Client: The target is a DUF6922 domain-containing protein from Cyclonatronum proteinivorum: MSEEKTCPKTYLASLSPTLFWDIDRSKLDAEQSKRLIIERVFTRGSLDDLRATIAWYSKEQAGEVLTKLNYPDPKTLNLASIILDIPKEKFKYYTTTPSKERHWKS

The starting design is an 89-residue minibinder: SSLFLAGLSPEALRYIKKKRKKFRKYIKKNFGNVDDDEIEKFAKRFSKKLAQFFLEQGDNVDENKPNLEKIVEFSKDEVDEKFKKLLKN

Computed backbone of the complex, before any changes:
Amino acid sequence: MSEEKTCPKTYLASLSPTLFWDIDRSKLDAEQSKRLIIERVFTRGSLDDLRATIAWYSKEQAGEVLTKLNYPDPKTLNLASIILDIPKEKFKYYTTTPSKERHWKS
Amino acid sequence: SSLFLAGLSPEALRYIKKKRKKFRKYIKKNFGNVDDDEIEKFAKRFSKKLAQFFLEQGDNVDENKPNLEKIVEFSKDEVDEKFKKLLKN
């Protein structure tokens, strides 16, 4: 557990500004906006954004959010599965997607 | 040979082979006491992650490069955490 987690505003300020330019950033809250933040970072975040987000929430919390998404971008799901080391069978999207799409072939 | 029939382009396979070689060298350089069996275990897993990503996203390296680089760097982070204790000397 990191002692660097004592200030959520410092974490939020470290994230790329382009992730949330459609939202008033002063209204972002690390706990209330957790699902939005994690999904956006895994979809559009830089490497630094990903590292900071995993350090703040943990792989476990990021996995809880990402595995329960109803309509993830497939690129986001694929990256999350690999980076968080979560089998694709644990993702809600994977269990509701036709089997031919689950083969992950172009 | 049938490399393109395995579902990946020659470009994607060349990328994977190159990155696996570099990943193996990274482990040896930074964690010299790690067994070759352990190095190959992580190198095989790393290659599989890249192959899985290509198979799911399409095998154009340039289009996928930002995400491929994330996978490479997080794989390095994983071995750094695993083997940092072995660098005490």

Where do they meet?

Consultant: All structures and outcomes here are computed rather than measured, so any verdict on binding is a prediction. The site is largely helical, with the target's Leu47, Leu50, Ile54, Leu79, Ile82 and Ile83 forming a hydrophobic patch bordered by Arg51, Lys75, Asn78, Asp85 and Lys88. The binder covers it with helices 3 and 4.

Client: How does the first mutant, Q52R+F74I, fare?

Consultant: It is computed to be favorable and becomes the incumbent. On binder helix 3, Gln52 only grazes the target's Lys88, whereas Arg52 hydrogen-bonds to the target's Ser81, backbone included, and rests on Ile82. On helix 4, Phe74 spans the target's Leu47, Leu50, Arg51, Ile54 and Ile83, while the smaller Ile74 keeps Leu50 and Ile83. The binder's Lys49 also gains a salt bridge to target Asp85. The new polar contacts may explain the gain, but neither swap can claim it alone.

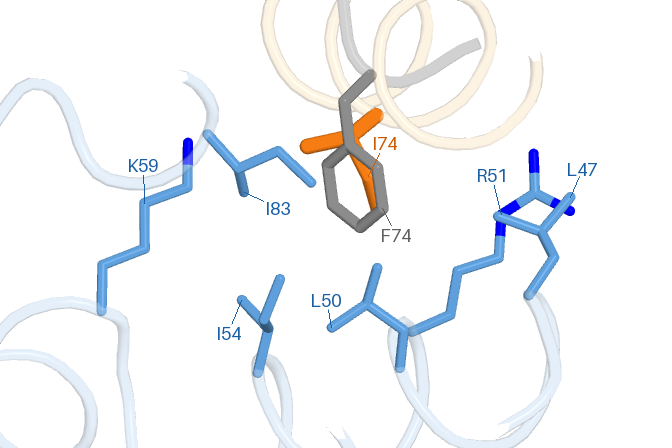
F74I near the target's Leu50, Ile54 and Ile83, with the old side chain gray, the new one orange and target residues blue. Only one of the repeated predictions is pictured each time, with dashes for its possible hydrogen bonds; the text follows the consensus of the predictions, so the two can differ.

Client: What about R52K+E73D?

Consultant: That is computed to be strongly unfavorable. The binder's Lys52 still lies against target Ile82 but loses the hydrogen bonding to Ser81. On helix 4, Asp73 still touches target Leu47 but lacks glutamate's salt bridge to Arg51. Both swaps preserve charge while shortening reach, which may matter here.

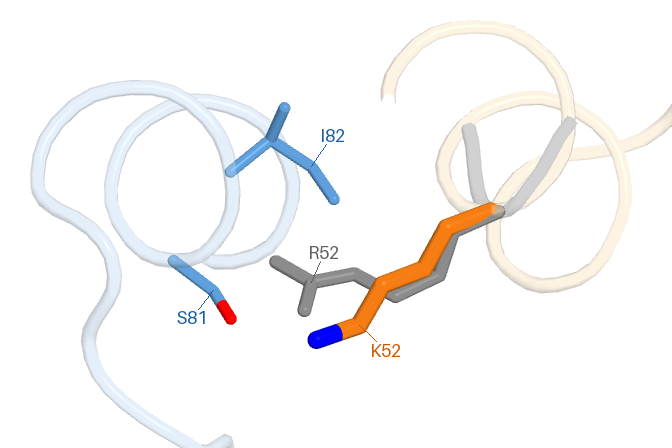
R52K beside the target's Ser81 and Ile82.

Client: And K49E+R52L?

Consultant: Also computed to be very unfavorable, with no dependable pose to inspect. In the incumbent, Lys49 of helix 3 leans on target Ile82 and pairs with Asp85. A glutamate would plausibly repel that aspartate, and a leucine side chain at binder position 52 cannot hydrogen-bond to target Ser81.

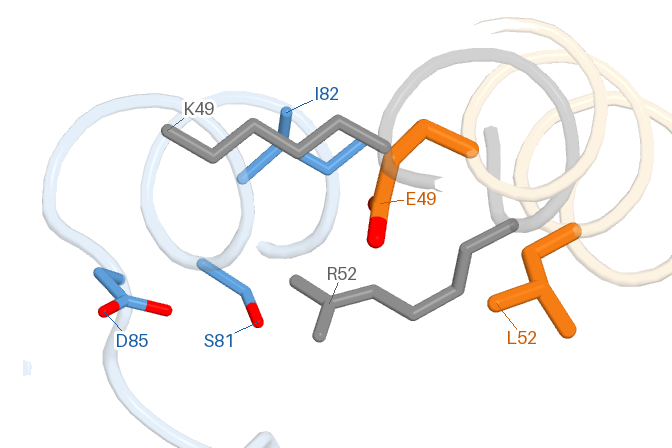
K49E+R52L with the target's Ser81, Ile82 and Asp85.

Client: What happens with K49Y+I71L?

Consultant: The change is computed to be heavily unfavorable, and the binder's placement becomes uncertain. Tyrosine lacks the charge that binder Lys49 offers target Asp85. Ile71, on helix 4, sits against the target's Leu79 and Ile82, where leucine's different branching might fit less well. Either swap could be responsible.

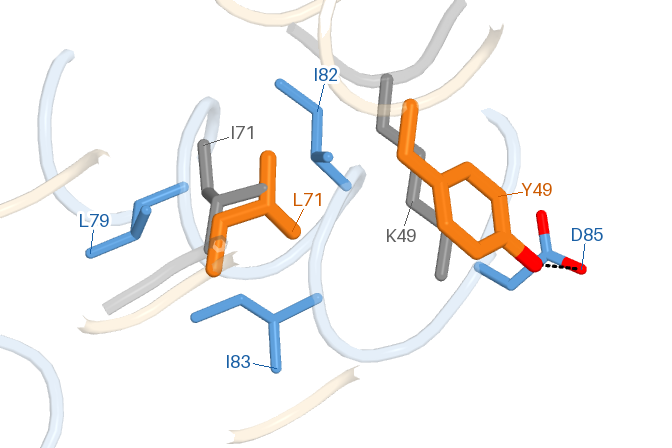
K49Y+I71L with the target's Leu79, Ile82, Ile83 and Asp85.

Client: How about F53R+E69Y?

Consultant: It is computed to be sharply unfavorable, again without a reliable pose. Phe53 on binder helix 3 covers the target's Asn78 and Ile82, so arginine would bring a charge onto partly hydrophobic surface. That seems the likelier problem, since Glu69 on helix 4 has no lasting target contact in this incumbent.

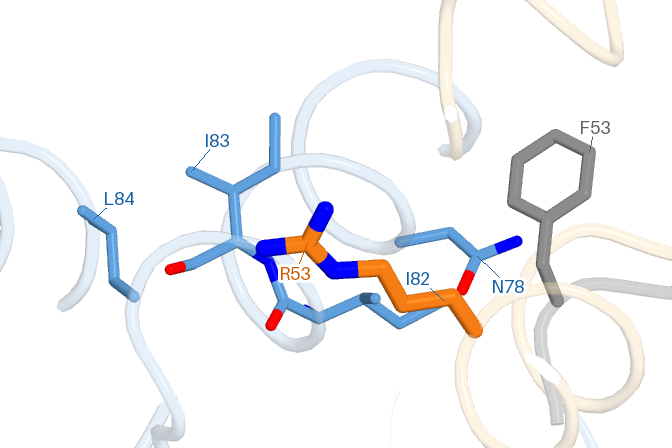
F53R, laid onto the earlier design's pose, near the target's Asn78 and Ile82.

Client: What does E56R+K70P do?

Consultant: Its effect is computed to be strongly unfavorable, and the complex is not confidently placed. Glu56 on binder helix 3 touches target Asn78, pairs with Lys88 and hydrogen-bonds to Trp104; arginine reverses its charge. Binder Lys70 hydrogen-bonds to the backbone of target Gly45 and lies along Ser46, Leu47 and Leu50. Proline cannot make that bond and may distort helix 4.

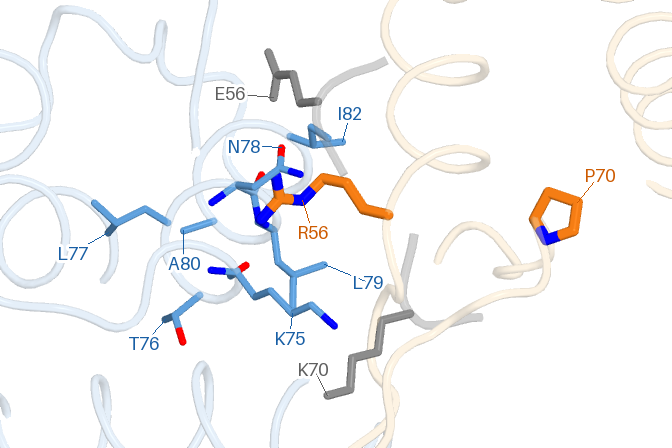
E56R+K70P, laid onto the earlier design's pose, with the target's Asn78, Leu79 and Ile82.

Client: And F53L+E69K?

Consultant: This one is computed to be about neutral, so the incumbent stays. Binder Leu53 gives up target Asn78 but holds Ile82, and binder Lys69 merely brushes target Leu47. Position 53 apparently can do without an aromatic ring when a hydrophobic side chain remains.

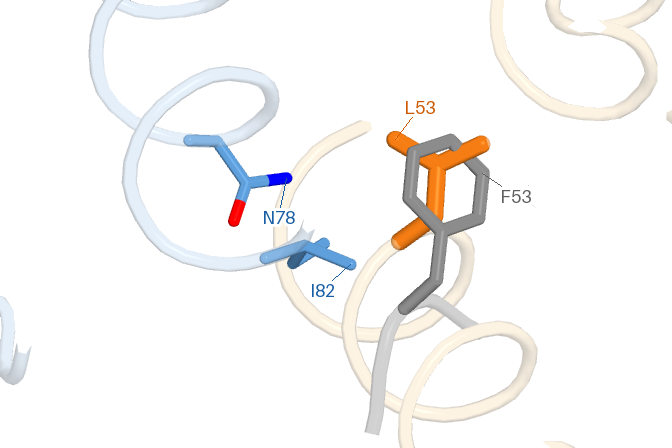
F53L beside the target's Asn78 and Ile82.

Client: What of K70L+I71K?

Consultant: Computed to be very unfavorable, with no trustworthy pose. Leucine at binder position 70 cannot donate lysine's hydrogen bond to target Gly45, while lysine at 71 would put a charge against the target's Leu79 and Ile82. The neighbors trade chemical roles, and probably neither suits its new surroundings.

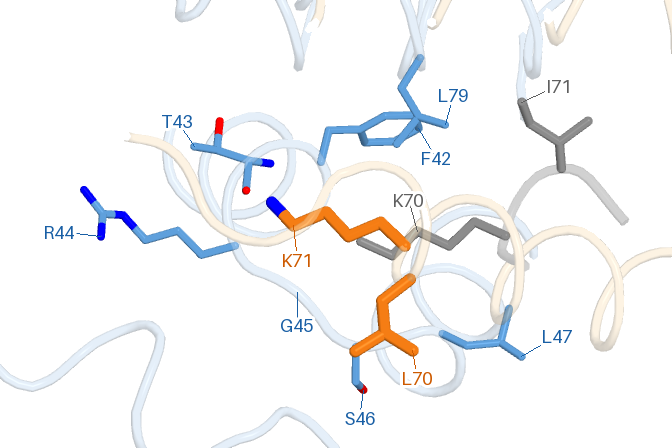
K70L+I71K, laid onto the earlier design's pose, near the target's Gly45, Leu47 and Leu79.

Client: How does I71A+E78F compare?

Consultant: The pair is computed to be far on the unfavorable side. Binder Ala71 loses target Leu79 and scarcely reaches Ile82 and Ile83. Further along helix 4, Glu78 has a salt bridge to target Lys59, though it is also near the like-charged Asp85; Phe78 only skims Lys59. The binder's Arg52 also loses a hydrogen bond to target Ser81, and its Ile74 leaves Leu50. Removing bulk at 71 may loosen the whole interface.

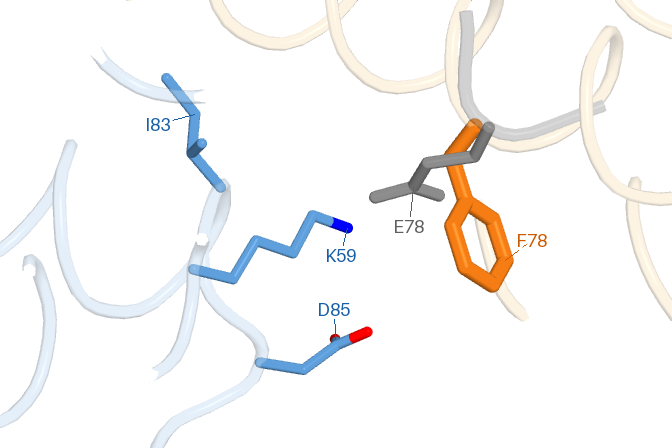
E78F near the target's Lys59, Ile83 and Asp85.

Client: And Q57E+P66D?

Consultant: This mutant is computed to be favorable and takes over as incumbent, carrying the earlier Q52R+F74I. On binder helix 3, Glu57 keeps glutamine's contacts with the target's Lys75 and Asn78 and adds a hydrogen bond to Asn78. Its negative charge may also suit the nearby lysine. Neither proline nor aspartate at 66, on helix 4, steadily contacts the target, so any contribution there is presumably indirect.

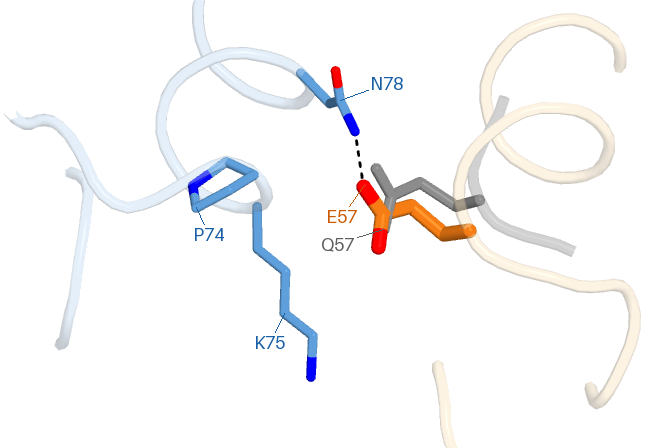
Q57E beside the target's Pro74, Lys75 and Asn78.

Client: What about F4Y+E69P?

Consultant: That is computed to be unfavorable. Position 4, on binder helix 1, makes no steady target contact with either ring. Binder Glu69 now rests on target Leu47, and Pro69 loses that contact. Since tolerated Lys69 hardly touches the leucine either, strain from proline in helix 4 may be the better explanation.

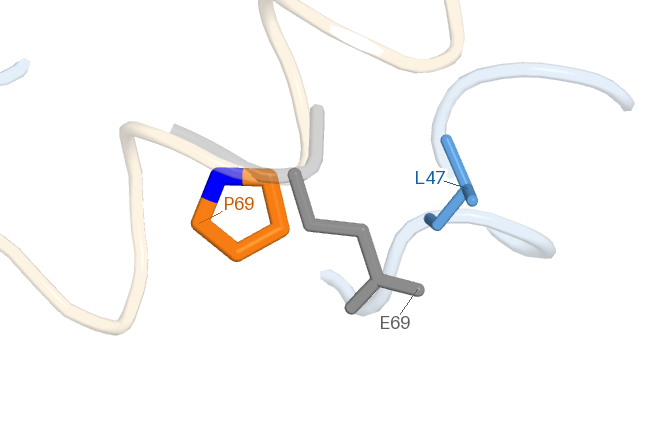
E69P near the target's Leu47.

Client: And E57D+E78S?

Consultant: It is computed to make little difference. Binder Asp57 retains the packing against the target's Lys75 and Asn78 and the hydrogen bond to Asn78, so either acid seems to serve. Binder Ser78 removes a like charge near target Asp85 and hydrogen-bonds to Lys59, but the binder's Arg45 loses its salt bridge to Asp85. These effects may cancel.

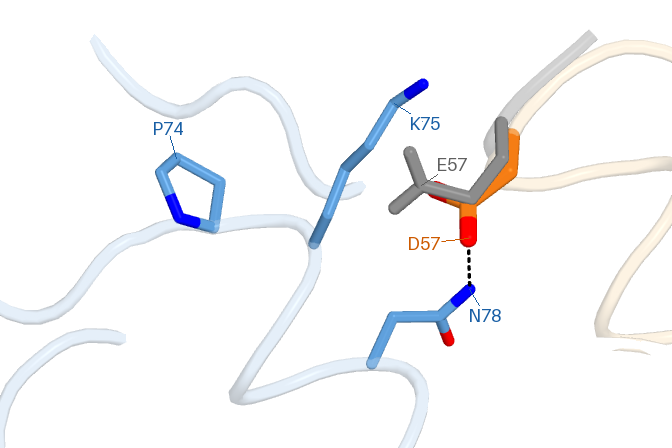
E57D beside the target's Pro74, Lys75 and Asn78.

Client: How does N67F+K70R do?

Consultant: The result is computed to be unfavorable. On binder helix 4, Phe67 adds target Lys75 to asparagine's contact with Leu79. Binder Arg70 keeps the bond to target Gly45 and the contact with Leu50, but trades Leu47 for Leu79. The binder's Phe53 also reaches target Lys75. The added contacts do not explain the decline.

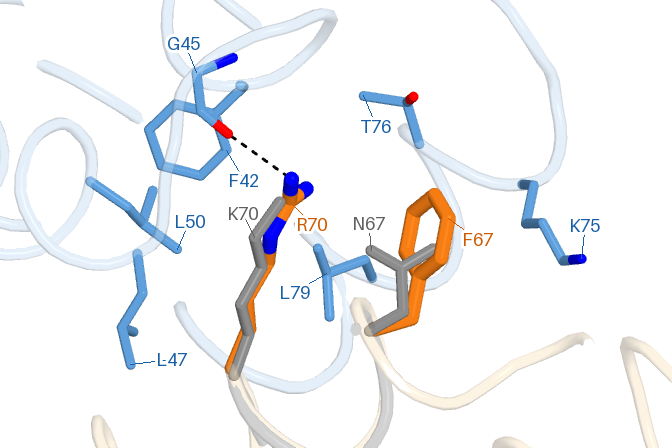
N67F+K70R among the target's Gly45, Leu47, Leu50, Lys75 and Leu79.

Client: What about E56L+E73M?

Consultant: Computed to be essentially neutral. Binder Leu56 keeps target Asn78 but loses Lys88 and its salt bridge. Binder Met73 stays on target Leu47 and packs against Arg51 instead of pairing with its charge. The binder's Glu57 also loses its packing on the target's Lys75 and Asn78. The lost salt bridges appear dispensable in this combination, perhaps because methionine's packing compensates.

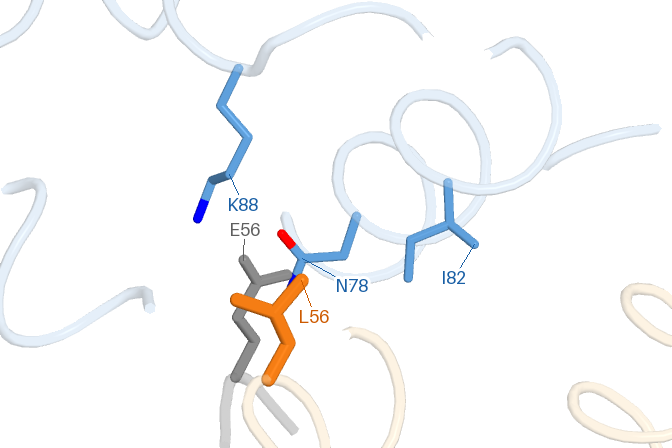
E56L near the target's Asn78, Ile82 and Lys88.

Client: And E56D+E73L?

Consultant: Those swaps are computed to be strongly unfavorable. Binder Asp56 keeps target Asn78 and the salt bridge to Lys88, losing only the packing on that lysine. Binder Leu73 touches the target's Leu47 and Arg51, as methionine does, without a salt bridge. The contacts hardly account for so large a drop. Aspartate's weak helix propensity or leucine's shorter, branched shape could contribute.

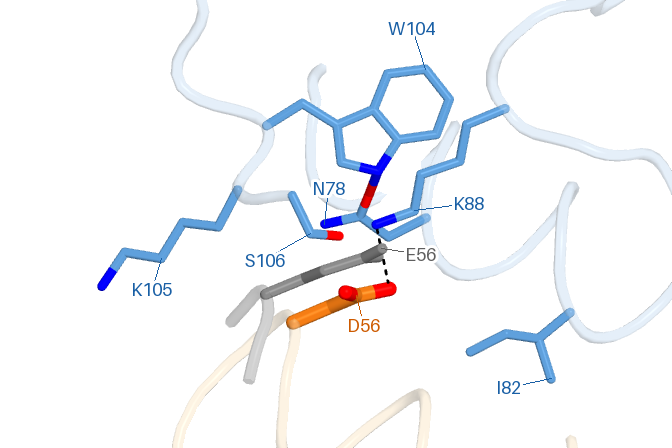
E56D near the target's Asn78, Lys88 and Trp104.

Client: How does E56L+K70M turn out?

Consultant: It is computed to be unfavorable. Binder Leu56 lies against the target's Asn78 and Trp104, without the Lys88 salt bridge. Binder Met70 covers the target's Ser46, Leu47 and Leu50 but loses the hydrogen bond to Gly45, and binder Ile71 slips off target Leu79. Because E56L is tolerated alongside E73M, suspicion falls on the loss of Lys70.

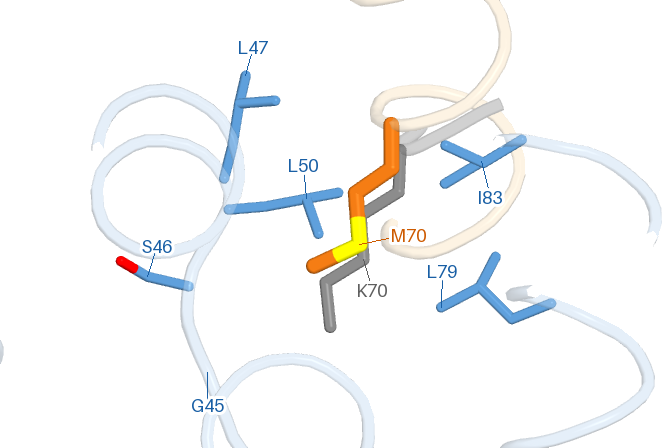
K70M beside the target's Gly45, Ser46, Leu47 and Leu50.

Client: And R52I+E56R?

Consultant: The outcome is computed to be roughly unchanged. Binder Ile52 keeps target Ile82 but cannot bond to Ser81. Binder Arg56 gives up target Lys88, stays on Asn78 and now hydrogen-bonds to Ser81 itself. One arginine seems to stand in for the other. This also suggests that proline is the main trouble in E56R+K70P.

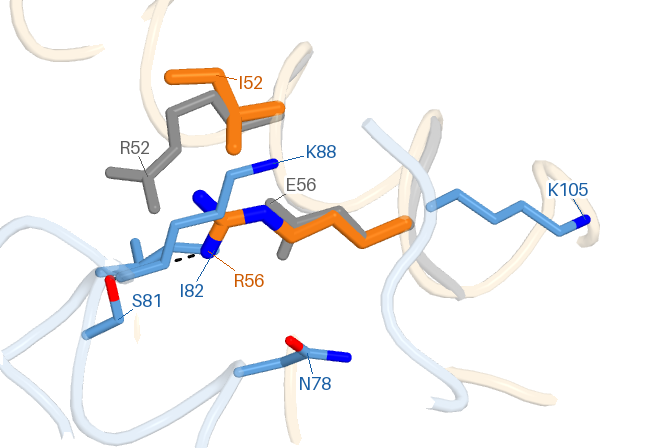
R52I+E56R with the target's Asn78, Ser81, Ile82 and Lys88.

Client: Which design is best overall?

Consultant: The incumbent, Q52R+F74I+Q57E+P66D, is computed to be far more favorable than the start, with a confidently predicted interface. Its sequence is: SSLFLAGLSPEALRYIKKKRKKFRKYIKKNFGNVDDDEIEKFAKRFSKKLARFFLEEGDNVDENKDNLEKIVEISKDEVDEKFKKLLKN

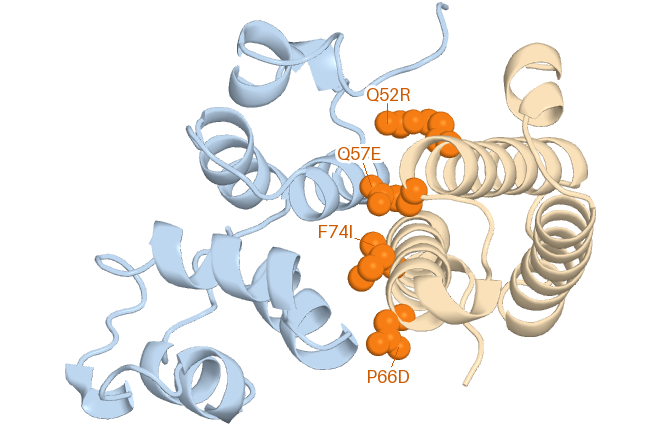
The whole final complex, with the target pale blue, the binder pale orange and side chains that differ from the start as orange spheres.

Client: So what does this target want from a binder?

Consultant: The predictions favor a hydrophobic center on helices 3 and 4. That means binder Ile71 against the target's Leu79 and Ile82, Ile74 against Leu50, Ile54 and Ile83, and phenylalanine or leucine at 53 over Ile82.

Around that center, they favor binder Lys70 reaching the backbone of target Gly45, Lys49 facing Asp85, an arginine at 52 or 56 bonding to Ser81, and an acid at 57 beside Lys75 and Asn78. The binder's Arg45 and Asp77 add salt bridges to the target's Asp85 and Arg51, though neither is varied. Binder position 73 seems to prefer a long side chain, glutamate or methionine, along the target's Leu47 and Arg51, while 56 accepts several chemistries.

The predictions argue against proline at binder positions 69 or 70, a positive charge at 53, and replacing Lys49, Lys70 or Ile71. Even conservative swaps that shorten a side chain at 52, 56 or 73 deserve care. Since all swaps come in pairs, each single-position preference remains an inference.